A binder for this site on a DUF2147 domain-containing protein from Bacteroidota faced a mixed chemical problem. Greasy aromatic side chains lay beside charged residues and polar backbone groups, so covering the hydrophobic surface risked burying atoms that would rather stay in water.

Target sequence: MRKISLLVLFIGISFGAFAQSDVTGKWKTIDDETGKEKSIVEIFEKDGKVYGKITKLFRGPDEEQDPICDVCPGDRKNEKIIGMEIIRGMEWDAGDEEYDDGTIMDPKDGKVYDCVLWRDGEELKVRGYVAFFYRTQTWKKVN

Starting minibinder, 66 residues: QELSKEEEEELEEVQEKMSNEERDAVLLLVASGIDRVEVANLVKANGPNMSSEEFIEFLKEYKASQ

Predicted starting complex, target first:
């Protein structure tokens, strides 16, 4: 008799790739110095890569509620910050178990950084690089 | 212009222990136009030998001297 039942077990092994970090969804960004909420960023997949757009800003009542970014580069110059893609072109790196090879932009000054993302439970770690140097932010999942 | 793999590993051993305030001071040096290899060498040589406050002040004084 042939061992046909062994082929069915082989399918279960590929579930390891589905268990990789799921970074999509809504994330609350935090100001590192004050601990206060800054924005909501929605992270999504587009064309096999991961992107993120600002969907909400937490601003005081005396601040502009729908600001534009006049310092942002390229296709983001003079565009509304709410709705803007600040994370672009992230790719899954199975070797390091994180997303990399994309960028993050700070709409406050328009500066673009090389970016690394990884999920740690209900936290998203967001690391920006300038040359060899980096800073990591922690974003909280929004349910 | 670039660091070797060993030099990058040495830098990372120092950098991973740094506070956000120290990291911000380092990023400010690079943003001010100081060469990235020069900044990496400063971090490796001085970061382990100073308290956080001493290191931040050292970086600020270095930047001001340029």
């Amino acid at each position: 008799m042939r061992k046909i039942s062994l082929l069915v077990l082989f399918i279960g092994i590929s579930f390891g790739a589905f268990a990789q970090s799921d970074v999509t969804g809504k994330w609350k960004t935090i100001d590192d110095e004050t601990g206060k909420e800054k924005s909501i960023v929605e992270i999504f997949e587009k064309d096999g890569k991961v992107y993120g757009k600002i969907t909400k800003l937490f601003r005081g009542p005396d601040e502009e509620q729908d600001p534009i970014c006049d310092v942002c580069p390229g296709d983001r110059k003079n565009e509304k910050i709410i709705g803007m893609e600040i994370i672009r072109g992230m790719e899954w790196d199975a070797g390091d178990e994180e997303y990399d090879d994309g960028t993050i932009m700070d709409p406050k000054d328009g500066k673009v950084y090389d970016c690394v993302l990884w999920r740690d439970g209900e936290e998203l770690k967001v690391r920006g690089y300038v040359a060899f140097f980096y800073r990591t932010q922690t974003w909280k999942k929004v349910n | 212009q670039e660091l070797s793999k060993e030099e990058e590993e040495e830098l990372e051993e120092v950098q991973e222990k740094m506070s956000n305030e120290e990291r911000d001071a380092v990023l400010l040096l690079v943003a001010s136009g100081i060469d990235r290899v020069e900044v990496a060498n400063l971090v490796k040589a001085n970061g382990p030998n100073m308290s956080s406050e001493e290191f931040i002040e050292f970086l600020k004084e270095y930047k001001a001297s340029q």

The target's Ala131 and Phe132 sat in a loop between strands, with Val130 on one side and Phe133, Tyr134 and Arg135 on the other. The binder met this surface with three helices. Each mutant was made from the best design so far, called the reference, and compared with it. Every structure, and every gain, loss or tie described here, was computed rather than measured.

## Mutant 1: Glu12, Glu16 and Asp24

Glu12→Asp and Glu16→Ile in the binder's first helix, with Asp24→Asn in the second, gave a poorer predicted binder. Asp12 kept the hydrogen bond to the target's Tyr134, and position 16 still only grazed that residue. Asn24 replaced a salt bridge and packing against the target's Arg135 with a hydrogen bond. That was the clearest change, but the loss could not be assigned to one substitution.

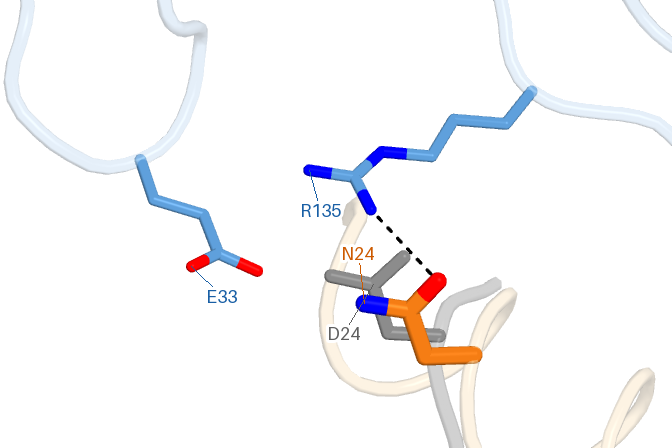
Asp24→Asn, with the old side chain in gray, the new one in orange and the target's Glu33 and Arg135 in blue. Only one of the repeated predictions is pictured each time, with dashes for its possible hydrogen bonds; the text follows the consensus of the predictions, so the two can differ.

## Mutant 2: Asn20, Asp24 and Leu27

With Asn20→Asp, Asp24→Glu and Leu27→Lys, all in helix 2, the design ranked far lower. The complex could not be modelled reliably, leaving the new contacts unknown. Leu27 had rested against the target's Val130 and Phe133, so a charge in that greasy spot was a plausible cause, though not an isolated one.

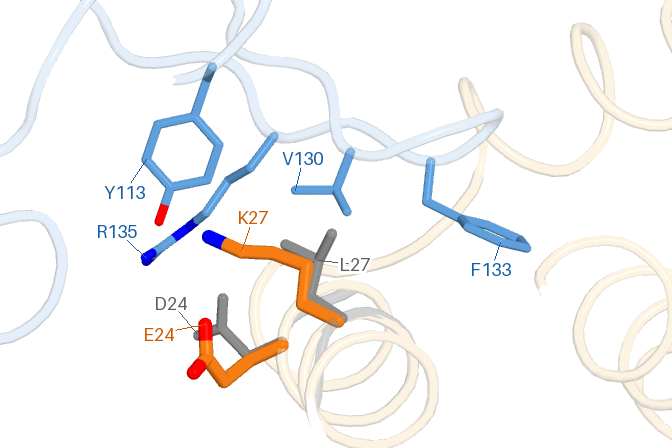
Leu27→Lys and Asp24→Glu, laid onto the reference pose, with the target's Tyr113, Val130, Phe133 and Arg135.

## Mutant 3: Leu3, Glu12 and Asn20

Combining Leu3→Met, Glu12→Arg and Asn20→Tyr made predicted binding far weaker. In the reference, the loop residue Leu3 touched the target's Phe132, Glu12 hydrogen-bonded to its Tyr134, and Asn20 skimmed its Asp32, Arg135 and Thr136. The reversed charge or the bulky tyrosine may have interfered, but there was no trustworthy pose to check.

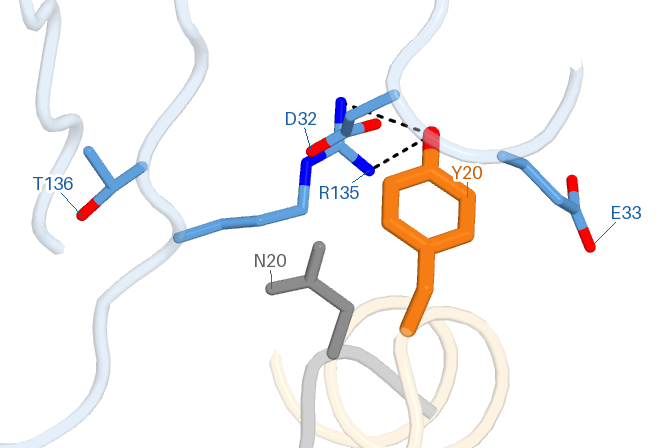
Asn20→Tyr beside the target's Asp32, Glu33, Arg135 and Thr136.

## Mutant 4: Ala40

Ala40→Ser in helix 3 left predicted binding about the same and was not kept. Alanine had brushed the target's Phe132 and Phe133, and serine brushed only Phe133. Some packing appeared elsewhere without a clear benefit. This position seemed peripheral enough to accept a small polar group.

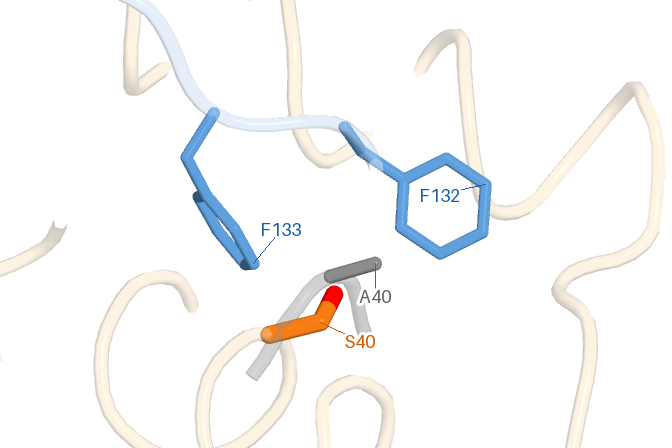
Ala40→Ser near the target's Phe132 and Phe133.

## Mutant 5: Arg23, Asp24 and Val39

The aromatic substitutions Arg23→Trp, Asp24→Trp and Val39→Phe produced a far poorer predicted binder, with no dependable placement on the target. Arg23 had hydrogen-bonded to the target's Tyr134 backbone, Asp24 had paired with its Arg135, and Val39 had leaned on its Phe133 from helix 3. The large rings may have both removed polar partners and crowded the interface.

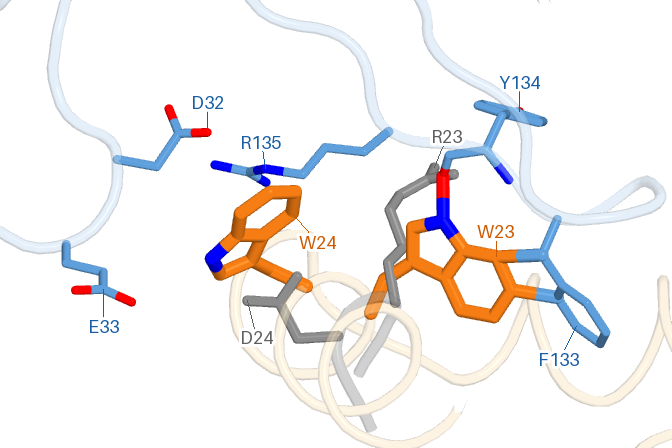
Asp24→Trp and Arg23→Trp with the target's Asp32, Glu33, Phe133, Tyr134 and Arg135.

## Mutant 6: Leu27

Leu27→Met ranked higher and became the reference. Methionine retained leucine's contacts with the target's Val130 and Phe133 and also reached Tyr113 and Tyr134. Its longer, unbranched side chain probably followed this uneven hydrophobic surface more closely. Elsewhere, the binder's Ala40 settled against the target's Phe132, while Arg23 lost its packing against Tyr134.

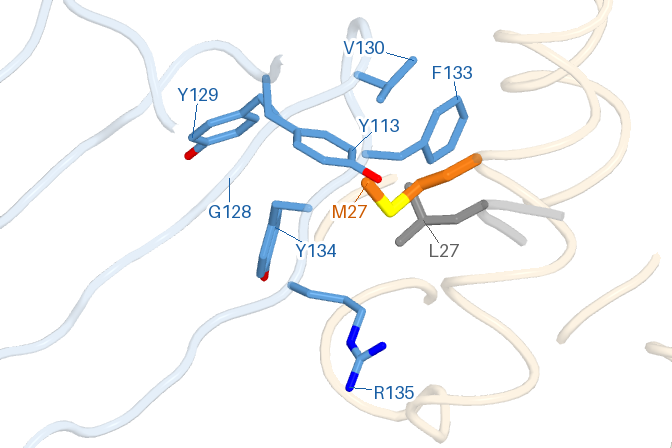
Leu27→Met among the target's Tyr113 and residues Gly128 through Arg135.

## Mutant 7: Gln15

Predicted binding was far weaker after Gln15→Leu in helix 1. Glutamine had hydrogen-bonded to the target's backbone at Phe132 and Tyr134 while lying against Phe133 and Tyr134. Leucine kept only the Phe133 contact. Although similar in size, it has no side-chain amide, and it probably left those backbone groups without a partner.

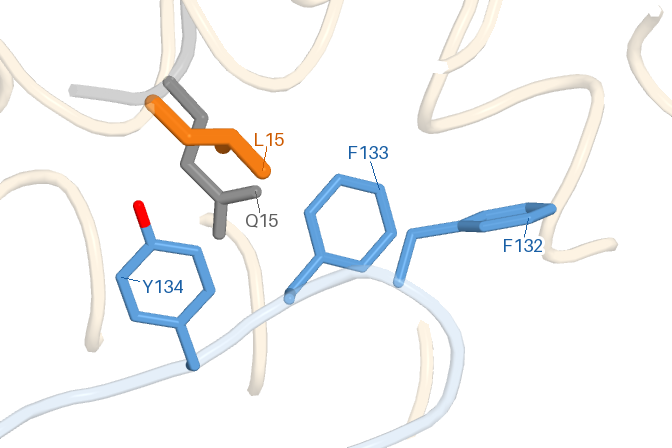
Gln15→Leu beside the target's Phe132, Phe133 and Tyr134.

## Mutant 8: Leu11, Glu12 and Arg23

The mutant carrying Leu11→Phe, Glu12→Gln and Arg23→Lys ranked far lower. Phe11 touched the target's Phe132 and Phe133, as leucine had. Gln12 left the target's Tyr134 to bond with the Phe132 backbone, and Lys23 stayed against Arg135 but lost the hydrogen bond to the Tyr134 backbone. Losing the bonds to Tyr134 may explain why fairly conservative substitutions together cost so much.

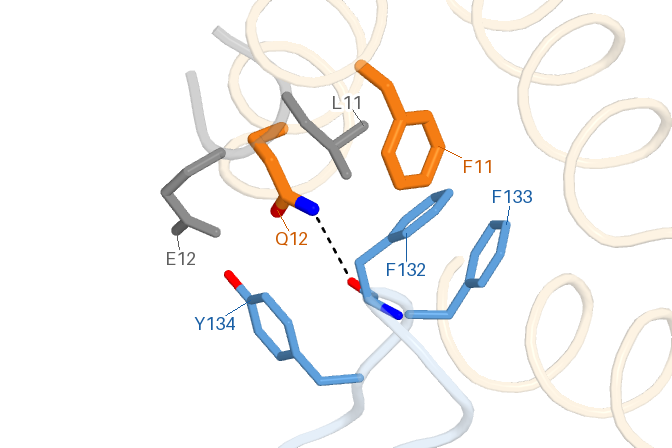
Leu11→Phe and Glu12→Gln with the target's Phe132, Phe133 and Tyr134.

## Mutant 9: Arg36

Arg36→Leu in helix 3 yielded a poorer predicted binder. Arginine had lain against the target's Ala131 and Phe132, whereas leucine met Ala131 and Phe133. The binder's Ala40 also lost contact with Phe132, although Asn20 gained a hydrogen bond to the target's Thr136 backbone. Leaving Phe132 less covered may have outweighed that gain.

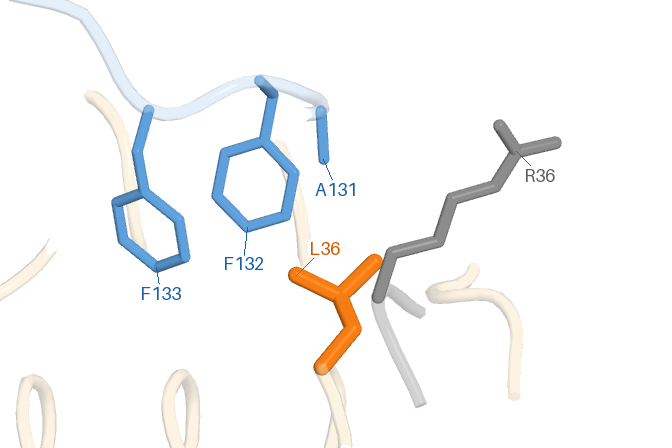
Arg36→Leu near the target's Ala131, Phe132 and Phe133.

## Mutant 10: Leu11, Asp24 and Arg36

Together, Leu11→Ile, Asp24→Asn and Arg36→Leu made predicted binding stronger, and all three joined Met27 in the reference. Ile11 stayed against the target's Phe132 and Phe133, while Asn24 traded the salt bridge with Arg135 for a hydrogen bond and kept its packing. This time Leu36 reached Phe132 as well as Ala131 and Phe133. The binder's Glu8 also met Phe132 as Ala40 left it, and Asn20 touched the target's Asp32 and bonded to its Thr136 backbone.

Leu36 had lowered the ranking alone, and Asn24 had appeared in a lower-ranked combination, so context evidently mattered. Better coverage of Phe132 was one possible reason, but no substitution could take sole credit.

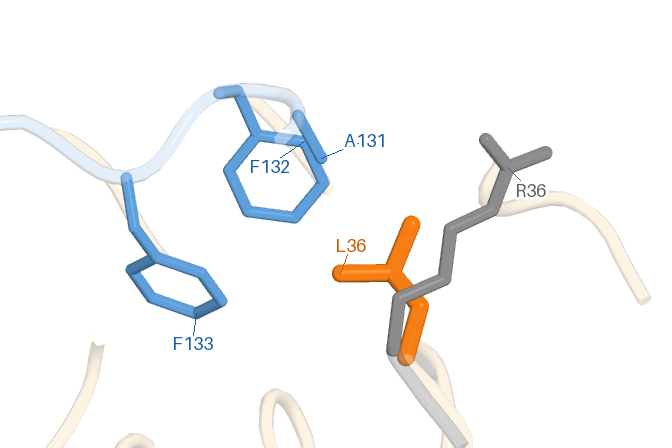
Arg36→Leu, with the old binder laid onto the new pose, beside the target's Ala131, Phe132 and Phe133.

## Mutant 11: Ala31

Ala31→Ile in helix 2 ranked about level with the reference and was not carried forward. Isoleucine kept alanine's contacts with the target's Lys111 and Tyr113 and added Val130, but the binder's Leu28 lost touch with Lys111. The gain and loss may have cancelled.

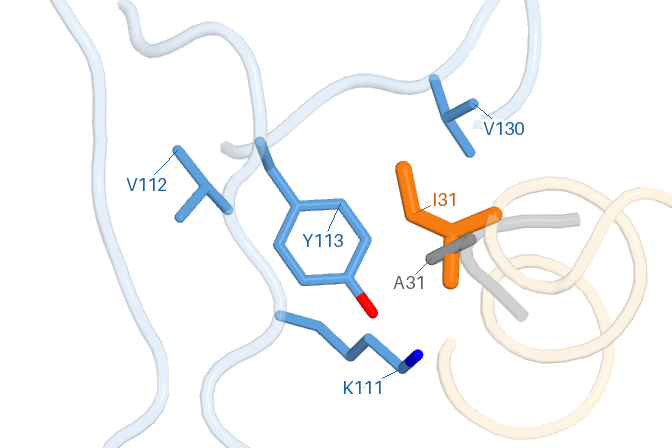
Ala31→Ile with the target's Lys111, Val112, Tyr113 and Val130.

## Mutant 12: Glu16, Arg23 and Ala31

Glu16→Gly, Arg23→Glu and Ala31→Ile weakened predicted binding. Position 16 remained marginal, and Ile31 touched the same target residues as alanine. Glu23 hydrogen-bonded to the target's Thr136, at both backbone and side chain, in place of the Tyr134 backbone. The binder's Glu12 also lost its bond to Tyr134, and Ile11 its contact with Phe133, suggesting a looser hold on that strand.

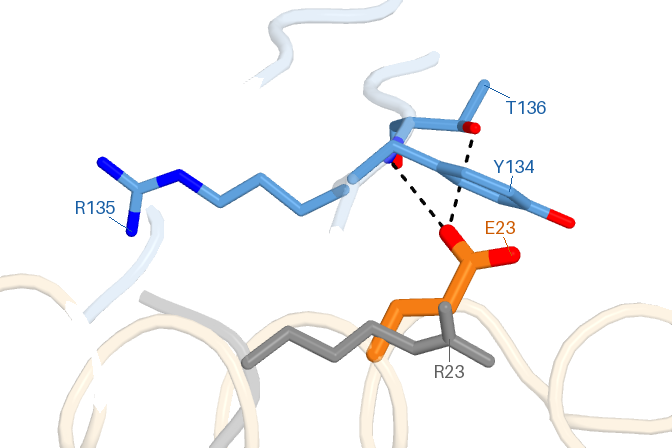
Arg23→Glu beside the target's Tyr134, Arg135 and Thr136.

## Mutant 13: Gln15, Arg23 and Met27

The design with Gln15→Arg, Arg23→Phe and Met27→Trp was a far poorer predicted binder, and its pose shifted. Arg15 still bonded to the target's Phe132 backbone, but neither it nor Phe23 bonded to that of Tyr134. Phe23 took over much of the surface Met27 had covered, while Trp27 moved toward the target's Lys111 and Val112. The binder's Glu8 and Ile11 both left Phe132. New hydrogen bonds to the target's Val112 and Arg135 apparently did not compensate.

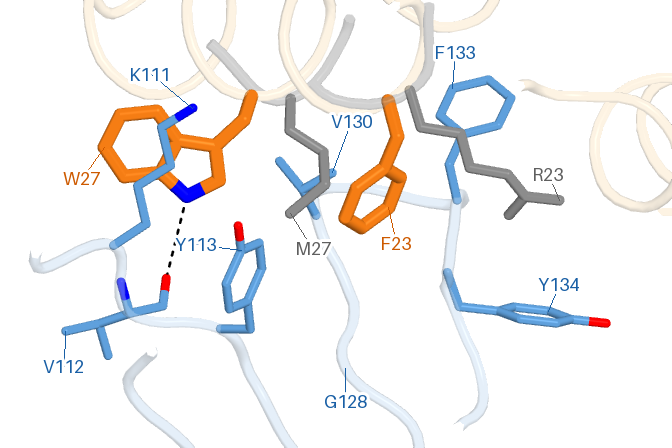
Met27→Trp and Arg23→Phe, with the old binder laid onto the new pose, among target residues including Lys111, Tyr113, Val130, Phe133 and Tyr134.

## Mutant 14: Arg23

On its own, Arg23→Glu ranked far lower. Glutamate still lay against the target's Tyr134 and Arg135, but its backbone hydrogen bond went to Thr136 instead of Tyr134. The binder's Glu12 lost its bond to Tyr134, and Asn20 lost packing against the target's Asp32 and Arg135. Arginine donates hydrogen bonds whereas glutamate accepts them, which probably ruled out the original pairing. The contacts did not clearly explain why mutant 12, with the same substitution, lost less.

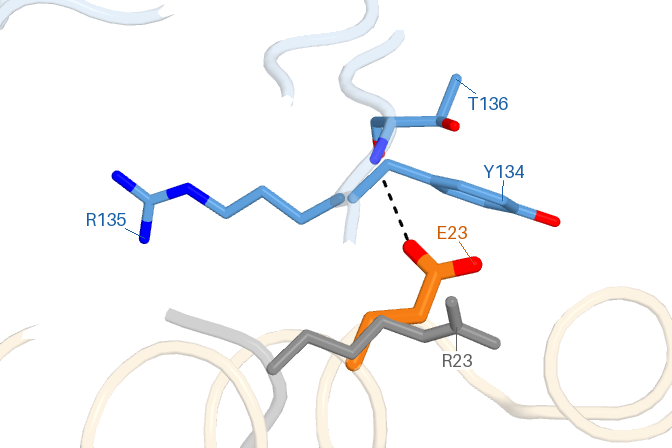
Arg23→Glu with the target's Tyr134, Arg135 and Thr136.

## Mutant 15: Leu28

Leu28→Ala in helix 2 made predicted binding far weaker. Leucine had rested on the target's Lys111, while alanine made no lasting contact. The binder's Ala31 also lost Lys111, and Asn20 and Glu21 lost packing against the target's Asp32 and Glu33, respectively. Lysine's long hydrocarbon stem can suit a leucine, and that contact may have helped seat the whole helix.

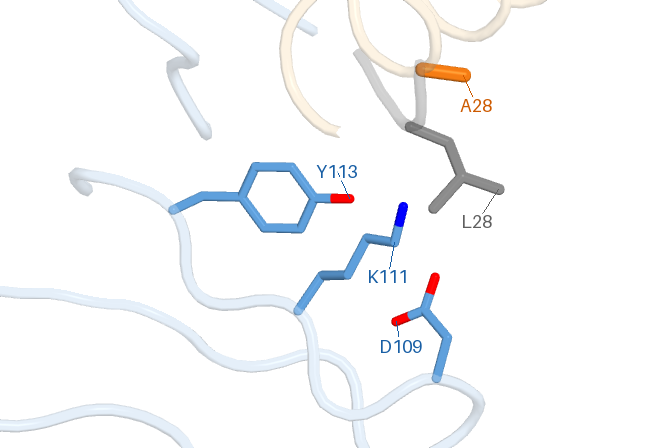
Leu28→Ala near the target's Asp109, Lys111 and Tyr113.

## Mutant 16: Glu8, Glu12 and Ala31

Glu8→Ile, Glu12→Ala and Ala31→Glu together ranked lower. Ile8 preserved the contact with the target's Phe132, but Ala12 gave up both the hydrogen bond and the packing with Tyr134. Glu31 exchanged packing against the target's Lys111 and Tyr113 for a hydrogen bond to Tyr113 and a salt bridge with Arg135. These polar gains seemingly fell short of what was lost.

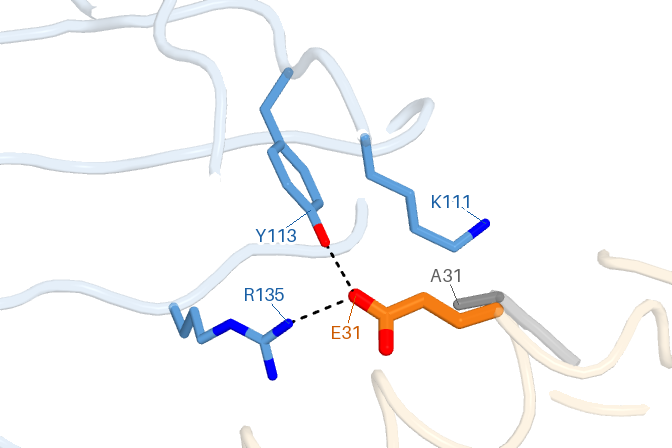
Ala31→Glu, with the old binder laid onto the new pose, beside the target's Lys111, Tyr113 and Arg135.

## What the predictions favored

The best design was mutant 10, which carried Leu11→Ile, Asp24→Asn, Leu27→Met and Arg36→Leu. It ranked far higher than the start, and its interface was modelled with confidence.

Final sequence: QELSKEEEEEIEEVQEKMSNEERNAVMLLVASGIDLVEVANLVKANGPNMSSEEFIEFLKEYKASQ

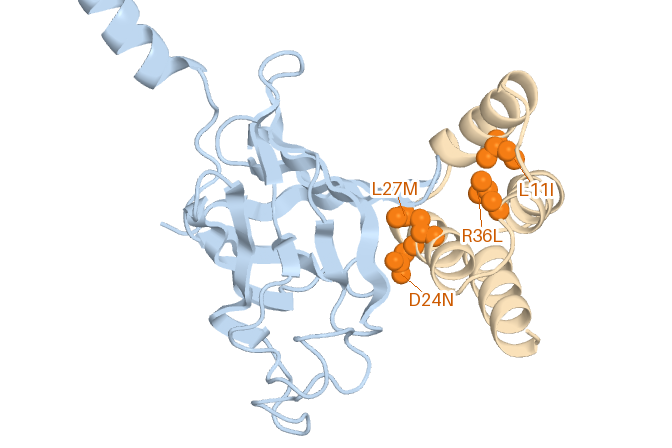
The final complex, with the target in pale blue, the binder in pale orange and the side chains that differ from the start as orange spheres.

The predictions favored aliphatic side chains around the target's Val130, Phe132 and Phe133, supplied by the binder's Ile11, Val26, Met27, Val30, Leu36, Val39 and Val43. Flexible methionine at position 27 was the only substitution to help alone, and Leu36 was favored only in combination. Position 28 did much better with leucine than alanine against the target's Lys111.

Within that greasy cover, the predictions called for particular polar partners: Gln15 and Arg23 for the target's backbone around Tyr134 and, on less direct evidence, Glu12 for its side chain. Neutral Asn24 could serve opposite the target's Arg135, while binder positions 31 and 40 tolerated isoleucine and serine, respectively, without gain. The clearest things to avoid were removing the amide at 15, reversing the charge at 23 and shrinking the side chain at 28. Lysine at 27 and large rings at 23, 24 and 27 also looked unfavorable, although they were tried only alongside other substitutions.